# Designing a minibinder against a Stenotrophomonas Imm33 domain protein

The target is an immunity protein Imm33 domain-containing protein from Stenotrophomonas: MAQQAEVCKRYGAEIDMPEAESKLGLTPSAACGVLPIHGLRHLPRGDASGWYVWSGDYSEDPDFFEPLHVNHALSSAMVFARYLALPPGWRFLIGADGYEDVWYDASLLATE

The starting binder has 64 residues: MTAEEVYEELRRVVESGEKITERLYREFLRQANRMPDERYWKGMPAIVKYAEERAREARRARAR

A model of the two together, with the target as the first chain:
Amino acid sequence: MAQQAEVCKRYGAEIDMPEAESKLGLTPSAACGVLPIHGLRHLPRGDASGWYVWSGDYSEDPDFFEPLHVNHALSSAMVFARYLALPPGWRFLIGADGYEDVWYDASLLATE
Amino acid sequence: MTAEEVYEELRRVVESGEKITERLYREFLRQANRMPDERYWKGMPAIVKYAEERAREARRARAR
Repeated sequence: MAQQAEVCKRYGAEIDMPEAESKLGLTPSAACGVLPIHGLRHLPRGDASGWYVWSGDYSEDPDFFEPLHVNHALSSAMVFARYLALPPGWRFLIGADGYEDVWYDASLLATE
Repeated sequence: MTAEEVYEELRRVVESGEKITERLYREFLRQANRMPDERYWKGMPAIVKYAEERAREARRARAR
């Protein structure tokens, strides 16, 4: 939680930690830490936290994202875990040598 | 459109190689709570691709 709060403070975002038993969409490459890692958060839906995290070539394949519980990503200390308290609408890009880009994109909310 | 109709339209568009529209993107997200989990998760790769492409367009427009 301390890392998550630090990221939110750095970018002026509210803290909106997803339920531990909710799920994020994740590629195996991102789970293993293959850089660059992209993430974005849509509104939560049912047990979906709204997070989608990937690396490598992007595919529209229906099986591209594998659902994973948020608490598993936290307990496994996945490199993107510190971004997960960013609210819906936030995005990140993690690159080599500490590169970090975090920004807000209201279009992810698509409520209007 | 019903959630089922929205999902079927998304599949049709993706399988044909066409780009999804802003309207379909927004409608999928609006209807997400009414979809079975399998349809939601299988549709999201296309939805996220659209969101990624849209962000690149917005960044270019702002830089001009």

The site includes a strand surface carrying the target's L40, Y52, W54 and R91, along with loops that supply its H42, R45 and the stretch from Y58 to F65. The binder lays helix 3 across this surface, while helix 2 reaches toward the target's C-terminal tail. All structures and effects on binding here are computed predictions, presumably reasonable guesses, and none has been measured.

## Helix 3 and its flanks

Trial 1 swaps V to D at position 14, R to L at 26, M to N at 35 and Y to D at 40 in the binder. The result is a large predicted loss. The variant cannot be placed reliably, so only the old contacts offer clues. Binder Y40 lay against the target's R45 and A48 and hydrogen bonded to its Y52, a space that aspartate is probably too short to fill. The swap at 14 also puts an acid where valine touched target E60. Any of the four changes could contribute.

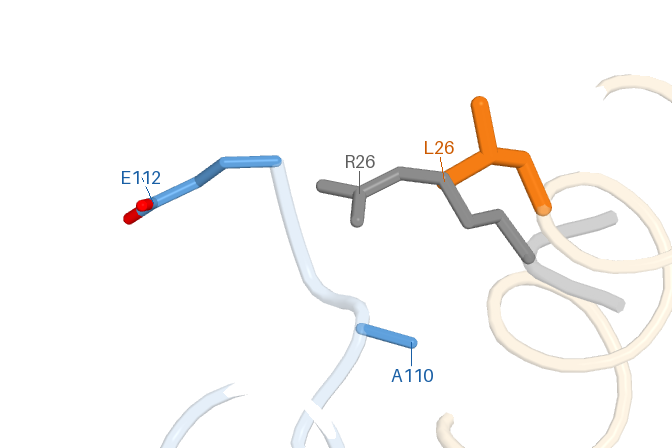
R to L at position 26, overlaid on the earlier pose near target A110 and E112, with the old side chain gray, the new one orange and target residues blue. Throughout, dashed lines are the polar contacts of just the one model drawn; the description keeps to bonds found in a majority of the models.

Trial 2 changes K to R at both positions 19 and 42, and predicted binding stays about the same. Loop position 19 has no lasting contact with the target. At 42, in helix 3, either basic residue rests on target P62 and forms a salt bridge with target D63. The starting design remains the best design so far.

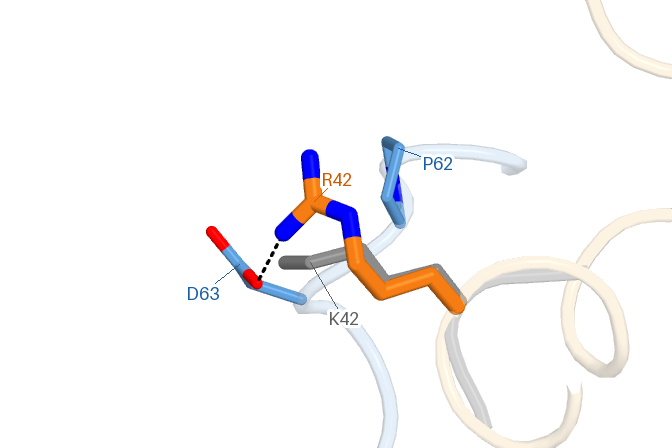
K to R at position 42, beside target P62 and D63.

Trial 3 tries A to G at position 51 and A to D at 55, with no real change in expected affinity. Position 51 bonds to target R91 through its backbone, which glycine can do too. Binder D55 gains a salt bridge to that arginine but sits near the target's acidic D105, and binder R54 leaves target S107. These effects may cancel, and neither swap is kept.

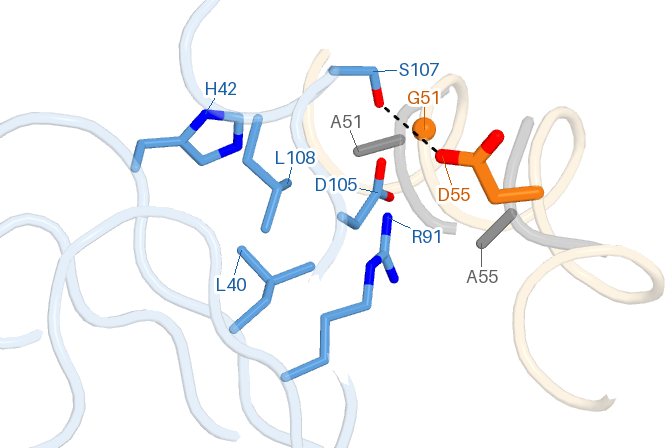
A to D at position 55 and A to G at 51, with target residues including R91, D105 and S107.

In trial 4, P to S at position 45 and V to R at 48 are predicted to weaken binding greatly. No dependable pose emerges. Binder P45 had nestled into the target's loop at P62, F64 and F65, and V48 sat among the target's L40, Y52, W54, Y58 and F65. A long, charged arginine probably suits that hydrophobic pocket poorly, though its effect cannot be separated from the loss of proline.

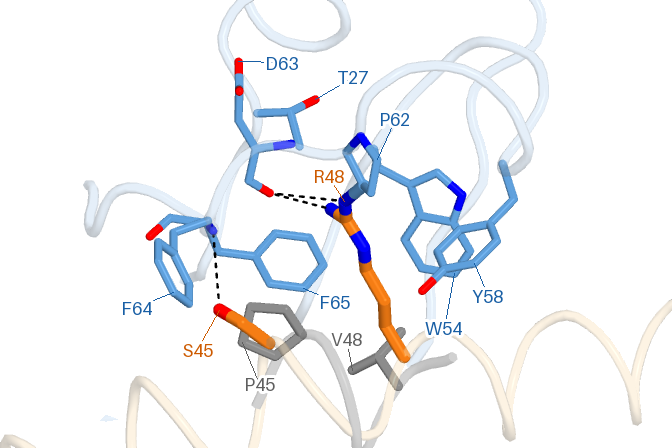
V to R at position 48 and P to S at 45, with target W54, Y58, P62, F64 and F65.

Trial 5 swaps K to F at position 42 and K to R at 49. The prediction is essentially level, so neither is adopted. Binder F42 still touches target P62 but gives up the salt bridge, while R49 preserves the charge pairing with target E60. The bridge to target D63 therefore looks dispensable.

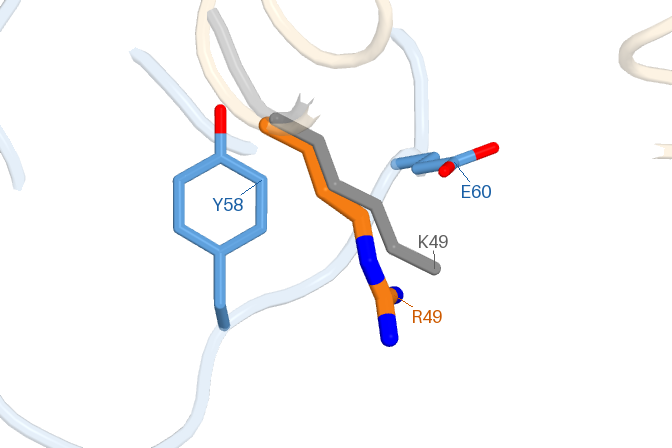
K to R at position 49, next to target Y58 and E60.

Trial 6 combines P to N at position 45 with E to K at 52, which is expected to reduce affinity sharply. The binder's placement becomes uncertain. Asparagine replaces a compact ring with a polar group, and lysine brings a positive charge to where glutamate paired with target R91. Either could be responsible.

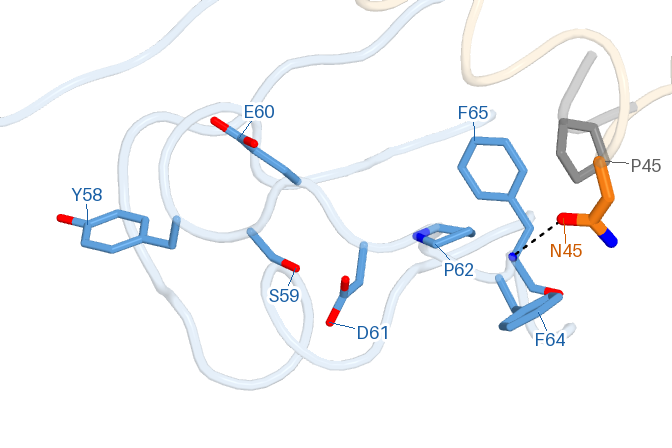
P to N at position 45, with the target loop from Y58 to F65.

Trial 7 makes four swaps: N to P at position 33, K to E at 49, R to K at 54 and A to P at 55. Together they give a predicted gain and become the best design so far. Binder P55 now leans on target R91, E52 trades its salt bridge for contact with target W54, and Y25 settles against target S107. P33 only grazes the target, and K54 has no stable contact. Prolines may help by stiffening the backbone, but no swap is isolated, and the gain comes even though E49 sits near the like-charged target E60.

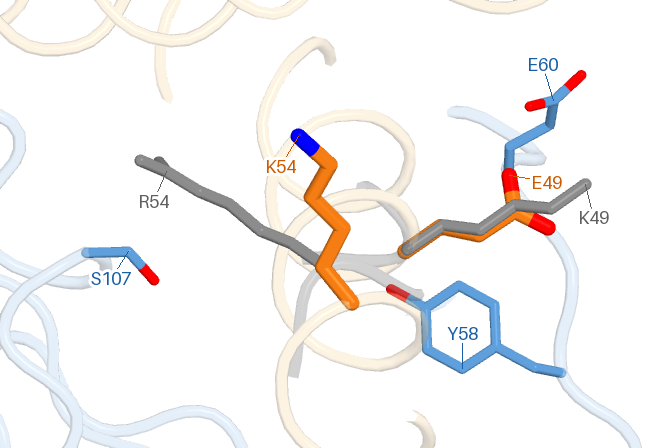
K to E at position 49 and R to K at 54, with target Y58, E60 and S107.

Trial 8 changes W to H at position 41, K to F at 42, P to K at 45 and E to R at 49. A large loss is predicted, with no trustworthy pose. Binder W41 had spanned the target's K23, L24, A48, Y52 and P67, more surface than histidine can likely cover. Since F42 and R49 were tolerated in trial 5, suspicion falls on positions 41 and 45.

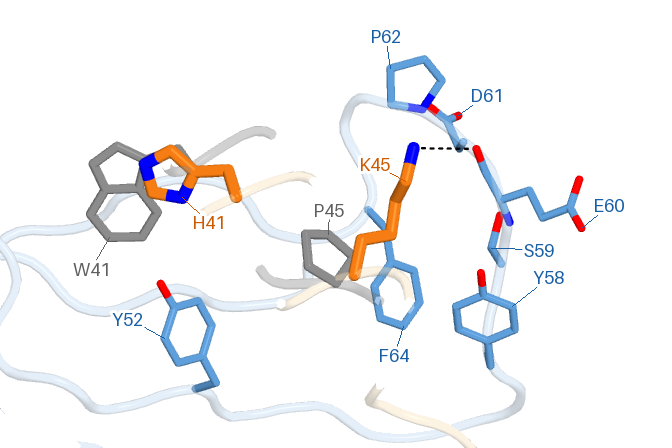
P to K at position 45 and W to H at 41, with target Y52, Y58, P62 and F64.

Trial 9 swaps E to K at position 49 and E to D at 52. This pair is predicted to strengthen binding and is carried forward. The restored lysine lies along target Y58 and E60, removing a likely repulsion without forming a salt bridge. The shorter acid at 52 both touches target W54 and pairs with target R91. Binder R56 also picks up target D101 and W103, so better charge matching in several places plausibly explains the gain.

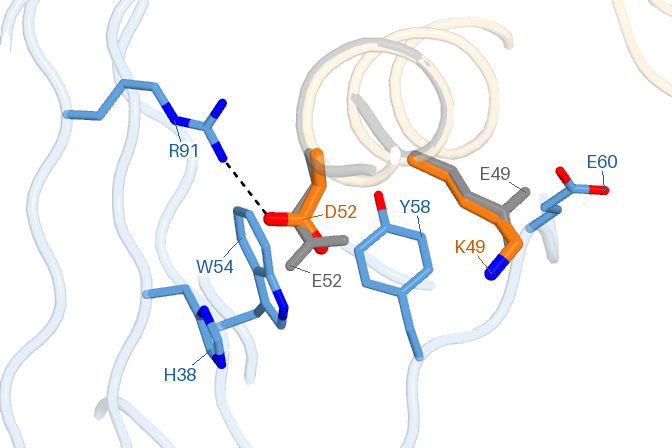
E to K at position 49 and E to D at 52, with target W54, Y58, E60 and R91.

## The target's loops around R45 and P62

Trial 10, R to E at position 11 with K to R at 42, leaves expected affinity about where it was, and neither swap is retained. Position 11 in helix 1 stays off the target, and arginine again reproduces lysine's contacts with target P62 and D63. Binder R56 loses its bridge to target D101 at no evident cost.

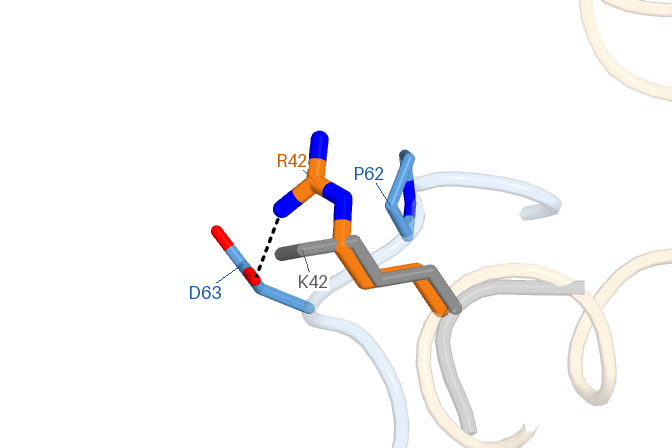
K to R at position 42, with target P62 and D63.

Trial 11 swaps M to F at position 35 and P to A at 45, for a large predicted loss. Loop position 35 keeps its backbone hydrogen bond to target R45. Binder A45 still bonds to target Y58 and touches P62, but loses proline's packing against the target's E60, D61, F64 and F65. This suggests that the ring's shape matters, although a cost from F35 cannot be excluded.

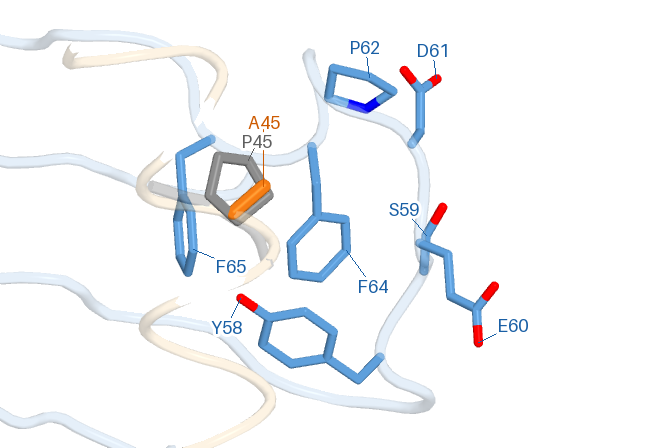
P to A at position 45, against the target loop from Y58 to F65.

In trial 12, Y to M at position 40 and K to L at 49 are expected to reduce affinity. Methionine still reaches target R45, but loses target A48 and has no hydroxyl to bond with target Y52. Leucine keeps the packing on target Y58 and E60, without lysine's charge or the backbone hydrogen bond. Greasy contact alone seems insufficient at one or both positions.

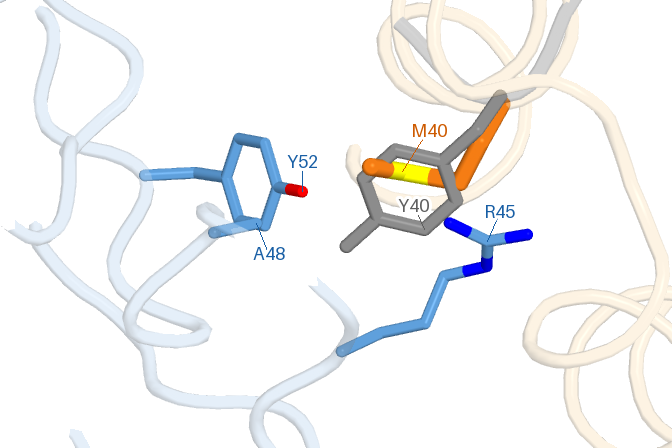
Y to M at position 40, with target R45, A48 and Y52.

## Helix 2 and the target's tail

Trial 13 changes Y to F at position 25, R to Y at 26, R to F at 59 and A to M at 61. Binding is predicted to weaken. Lacking a hydroxyl, binder F25 loses the hydrogen bond to the backbone of target S107, and Y26 loses the one arginine made to the backbone of target E112. Positions 59 and 61 in helix 4 have little or no target contact here, so a looser hold on the tail is the likelier cause.

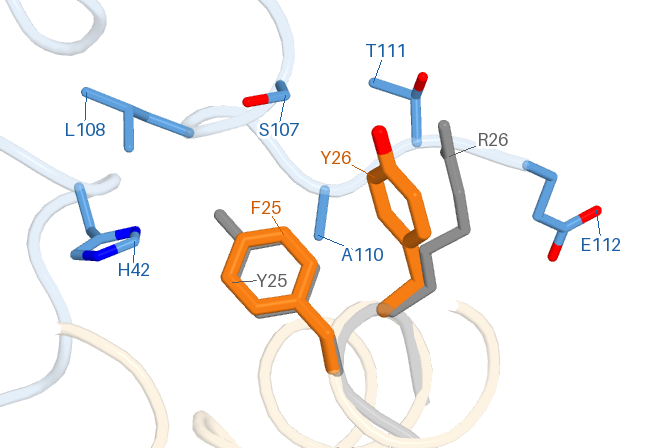
Y to F at position 25 and R to Y at 26, with target H42, S107, A110 and E112.

Trial 14 brings R to L at position 26, L to E at 29, K to F at 42 and D to G at 52. Predicted affinity falls steeply. Binder E29 gains a hydrogen bond to target H42, but L26 lets go of target E112 and Y25 shifts away from target S107. Glycine at 52 keeps only a backbone bond to target R91, having no side chain for the salt bridge or for target W54. The new hydrogen bonds apparently cannot repay these losses.

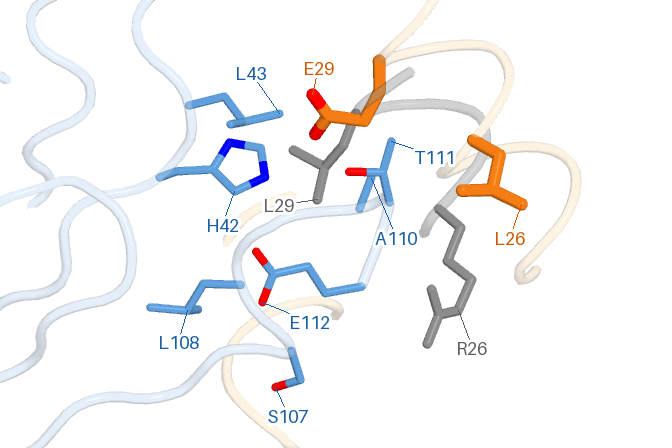
L to E at position 29 and R to L at 26, with target H42, S107, A110 and E112.

## The rim and the scaffold behind it

Trial 15 swaps A to P at position 46 and A to I at 63. The predicted effect is neutral, and the best design so far stands. Binder P46 makes closer contact with target E60, I63 has no regular partner on the target, and R56 slips off target W103. Extra contact at this edge seems to offer little net benefit.

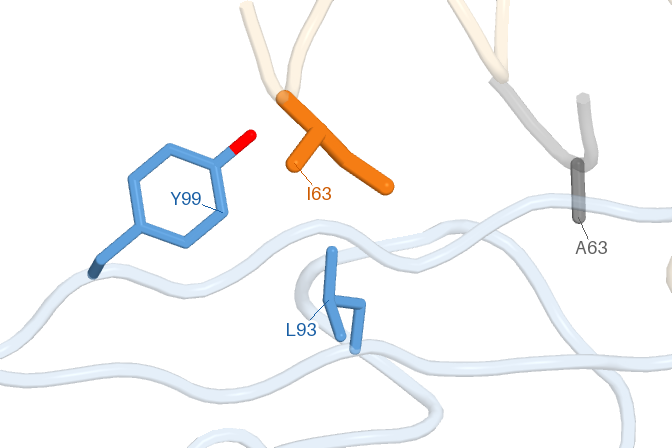
A to I at position 63, with the old binder overlaid on the new pose and target L93 and Y99 drawn.

Trial 16 changes L to V at position 10, R to E at 11, V to A at 13 and K to R at 42. The set is expected to enhance affinity, and all four are kept. None of the three helix 1 residues holds the target, and R42 rests on target P62 without a salt bridge, so the contacts do not explain the gain. Because the swaps at 11 and 42 were neutral in trial 10, the smaller residues at 10 and 13 are implicated, perhaps through the binder's internal packing.

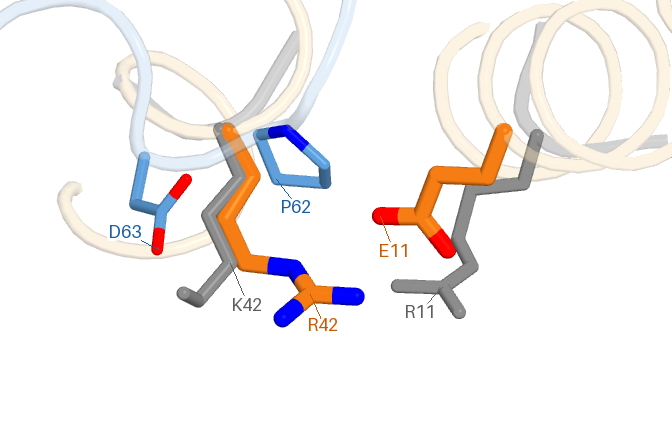
K to R at position 42 and R to E at 11, with target P62 and D63.

Trial 17 pairs E to A at position 27 with I to V at 47. A predicted gain makes this the best design so far. Position 27 stays off the target, and 47 only brushes target H42 before and after. Nearby, binder R26 and R30 engage target T111 while L29 leaves target A110. The smaller side chains may let helix 2 settle differently against the tail, though the evidence is indirect.

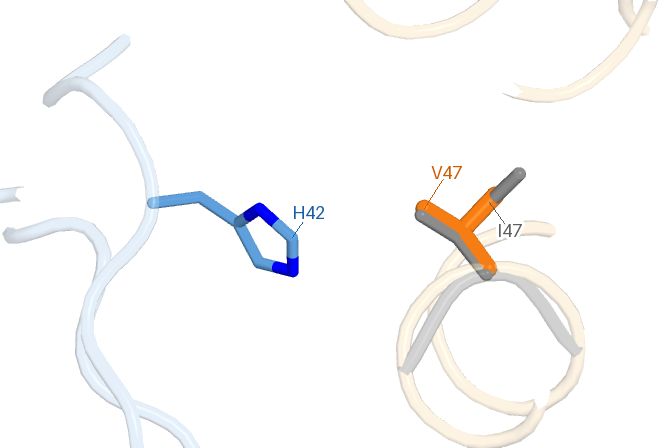
I to V at position 47, near target H42.

## Polar contacts around the site

Trial 18 tries Y to H at position 25 and D to Y at 52, and the outcome is a predicted loss. Histidine hardly reaches target H42 and S107, and the hydrogen bond to the latter disappears. The binder's new tyrosine lies against target H38 and W54 but cannot form a salt bridge with target R91. Added aromatic contact seems not to compensate for what the pair removes.

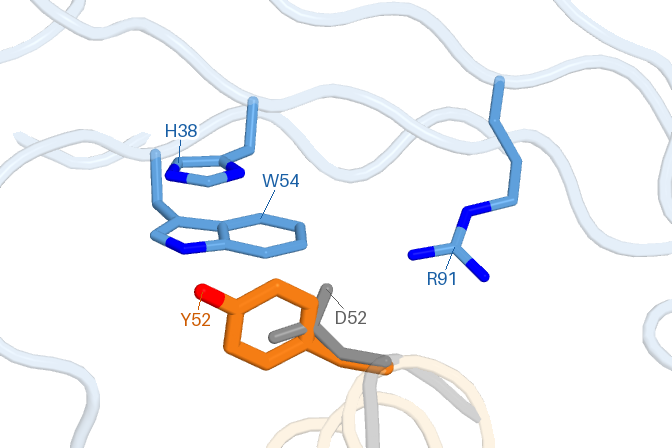
D to Y at position 52, with target H38, W54 and R91.

Trial 19 swaps R to V at position 26, D to S at 37, R to K at 42 and K to L at 49. These are predicted to weaken binding severely. Valine cannot reach target T111 and E112, binder R30 loses its hydrogen bond to the tail, and serine drops the salt bridge to target R45. K42 regains target D63 and L49 keeps its packing, so positions 26 and 37 are the main suspects, though losing the charge at 49 may contribute.

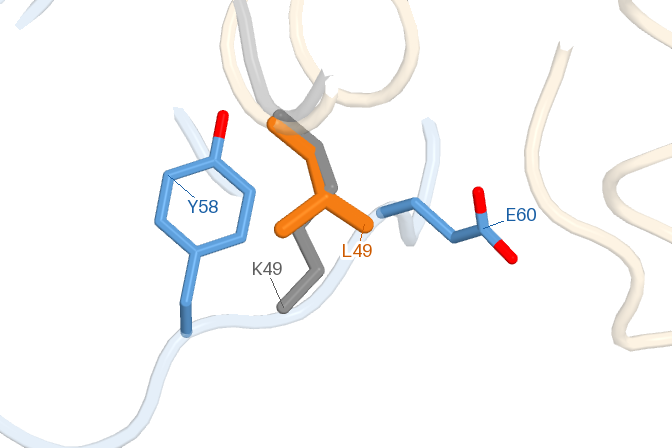
K to L at position 49, beside target Y58 and E60.

## The whole interface

The best design overall comes from trial 17, with a large predicted gain over the start: MTAEEVYEEVERAVESGEKITERLYRAFLRQAPRMPDERYWRGMPAVVKYADEKPREARRARAR

It carries V10, E11, A13, A27, P33, R42, V47, D52, K54 and P55, and its interface is modelled with confidence.

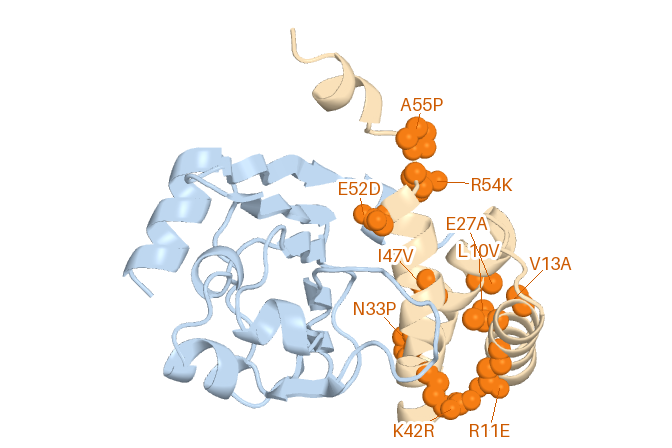
The final complex, with the target pale blue, the binder pale orange and side chains that differ from the start as orange spheres.

The predictions favor a binder whose helix 3 presents aromatic Y40 and W41, hydrophobic M44 and compact P45 and V48 to the target's aromatic surface and neighboring loops. Around that center, they favor acids at binder positions 37 and 52, facing target R45 and R91, and a tyrosine at 25 and an arginine at 26 to hydrogen bond with the target's tail. Lysine suits position 49 beside target E60, while position 42 accepts lysine, arginine or phenylalanine. Smaller side chains behind the interface, at 10, 13, 27 and 47, accompany predicted gains.

The predictions disfavor replacing binder P45: every variant that does so shows a large computed loss. They also argue against placing a charge in the pocket around position 48, shrinking the aromatic residues, or trading the polar contacts at 25, 26, 40 and 52 for packing alone. Since the swaps all come in groups, each of these preferences is an inference from the overall pattern.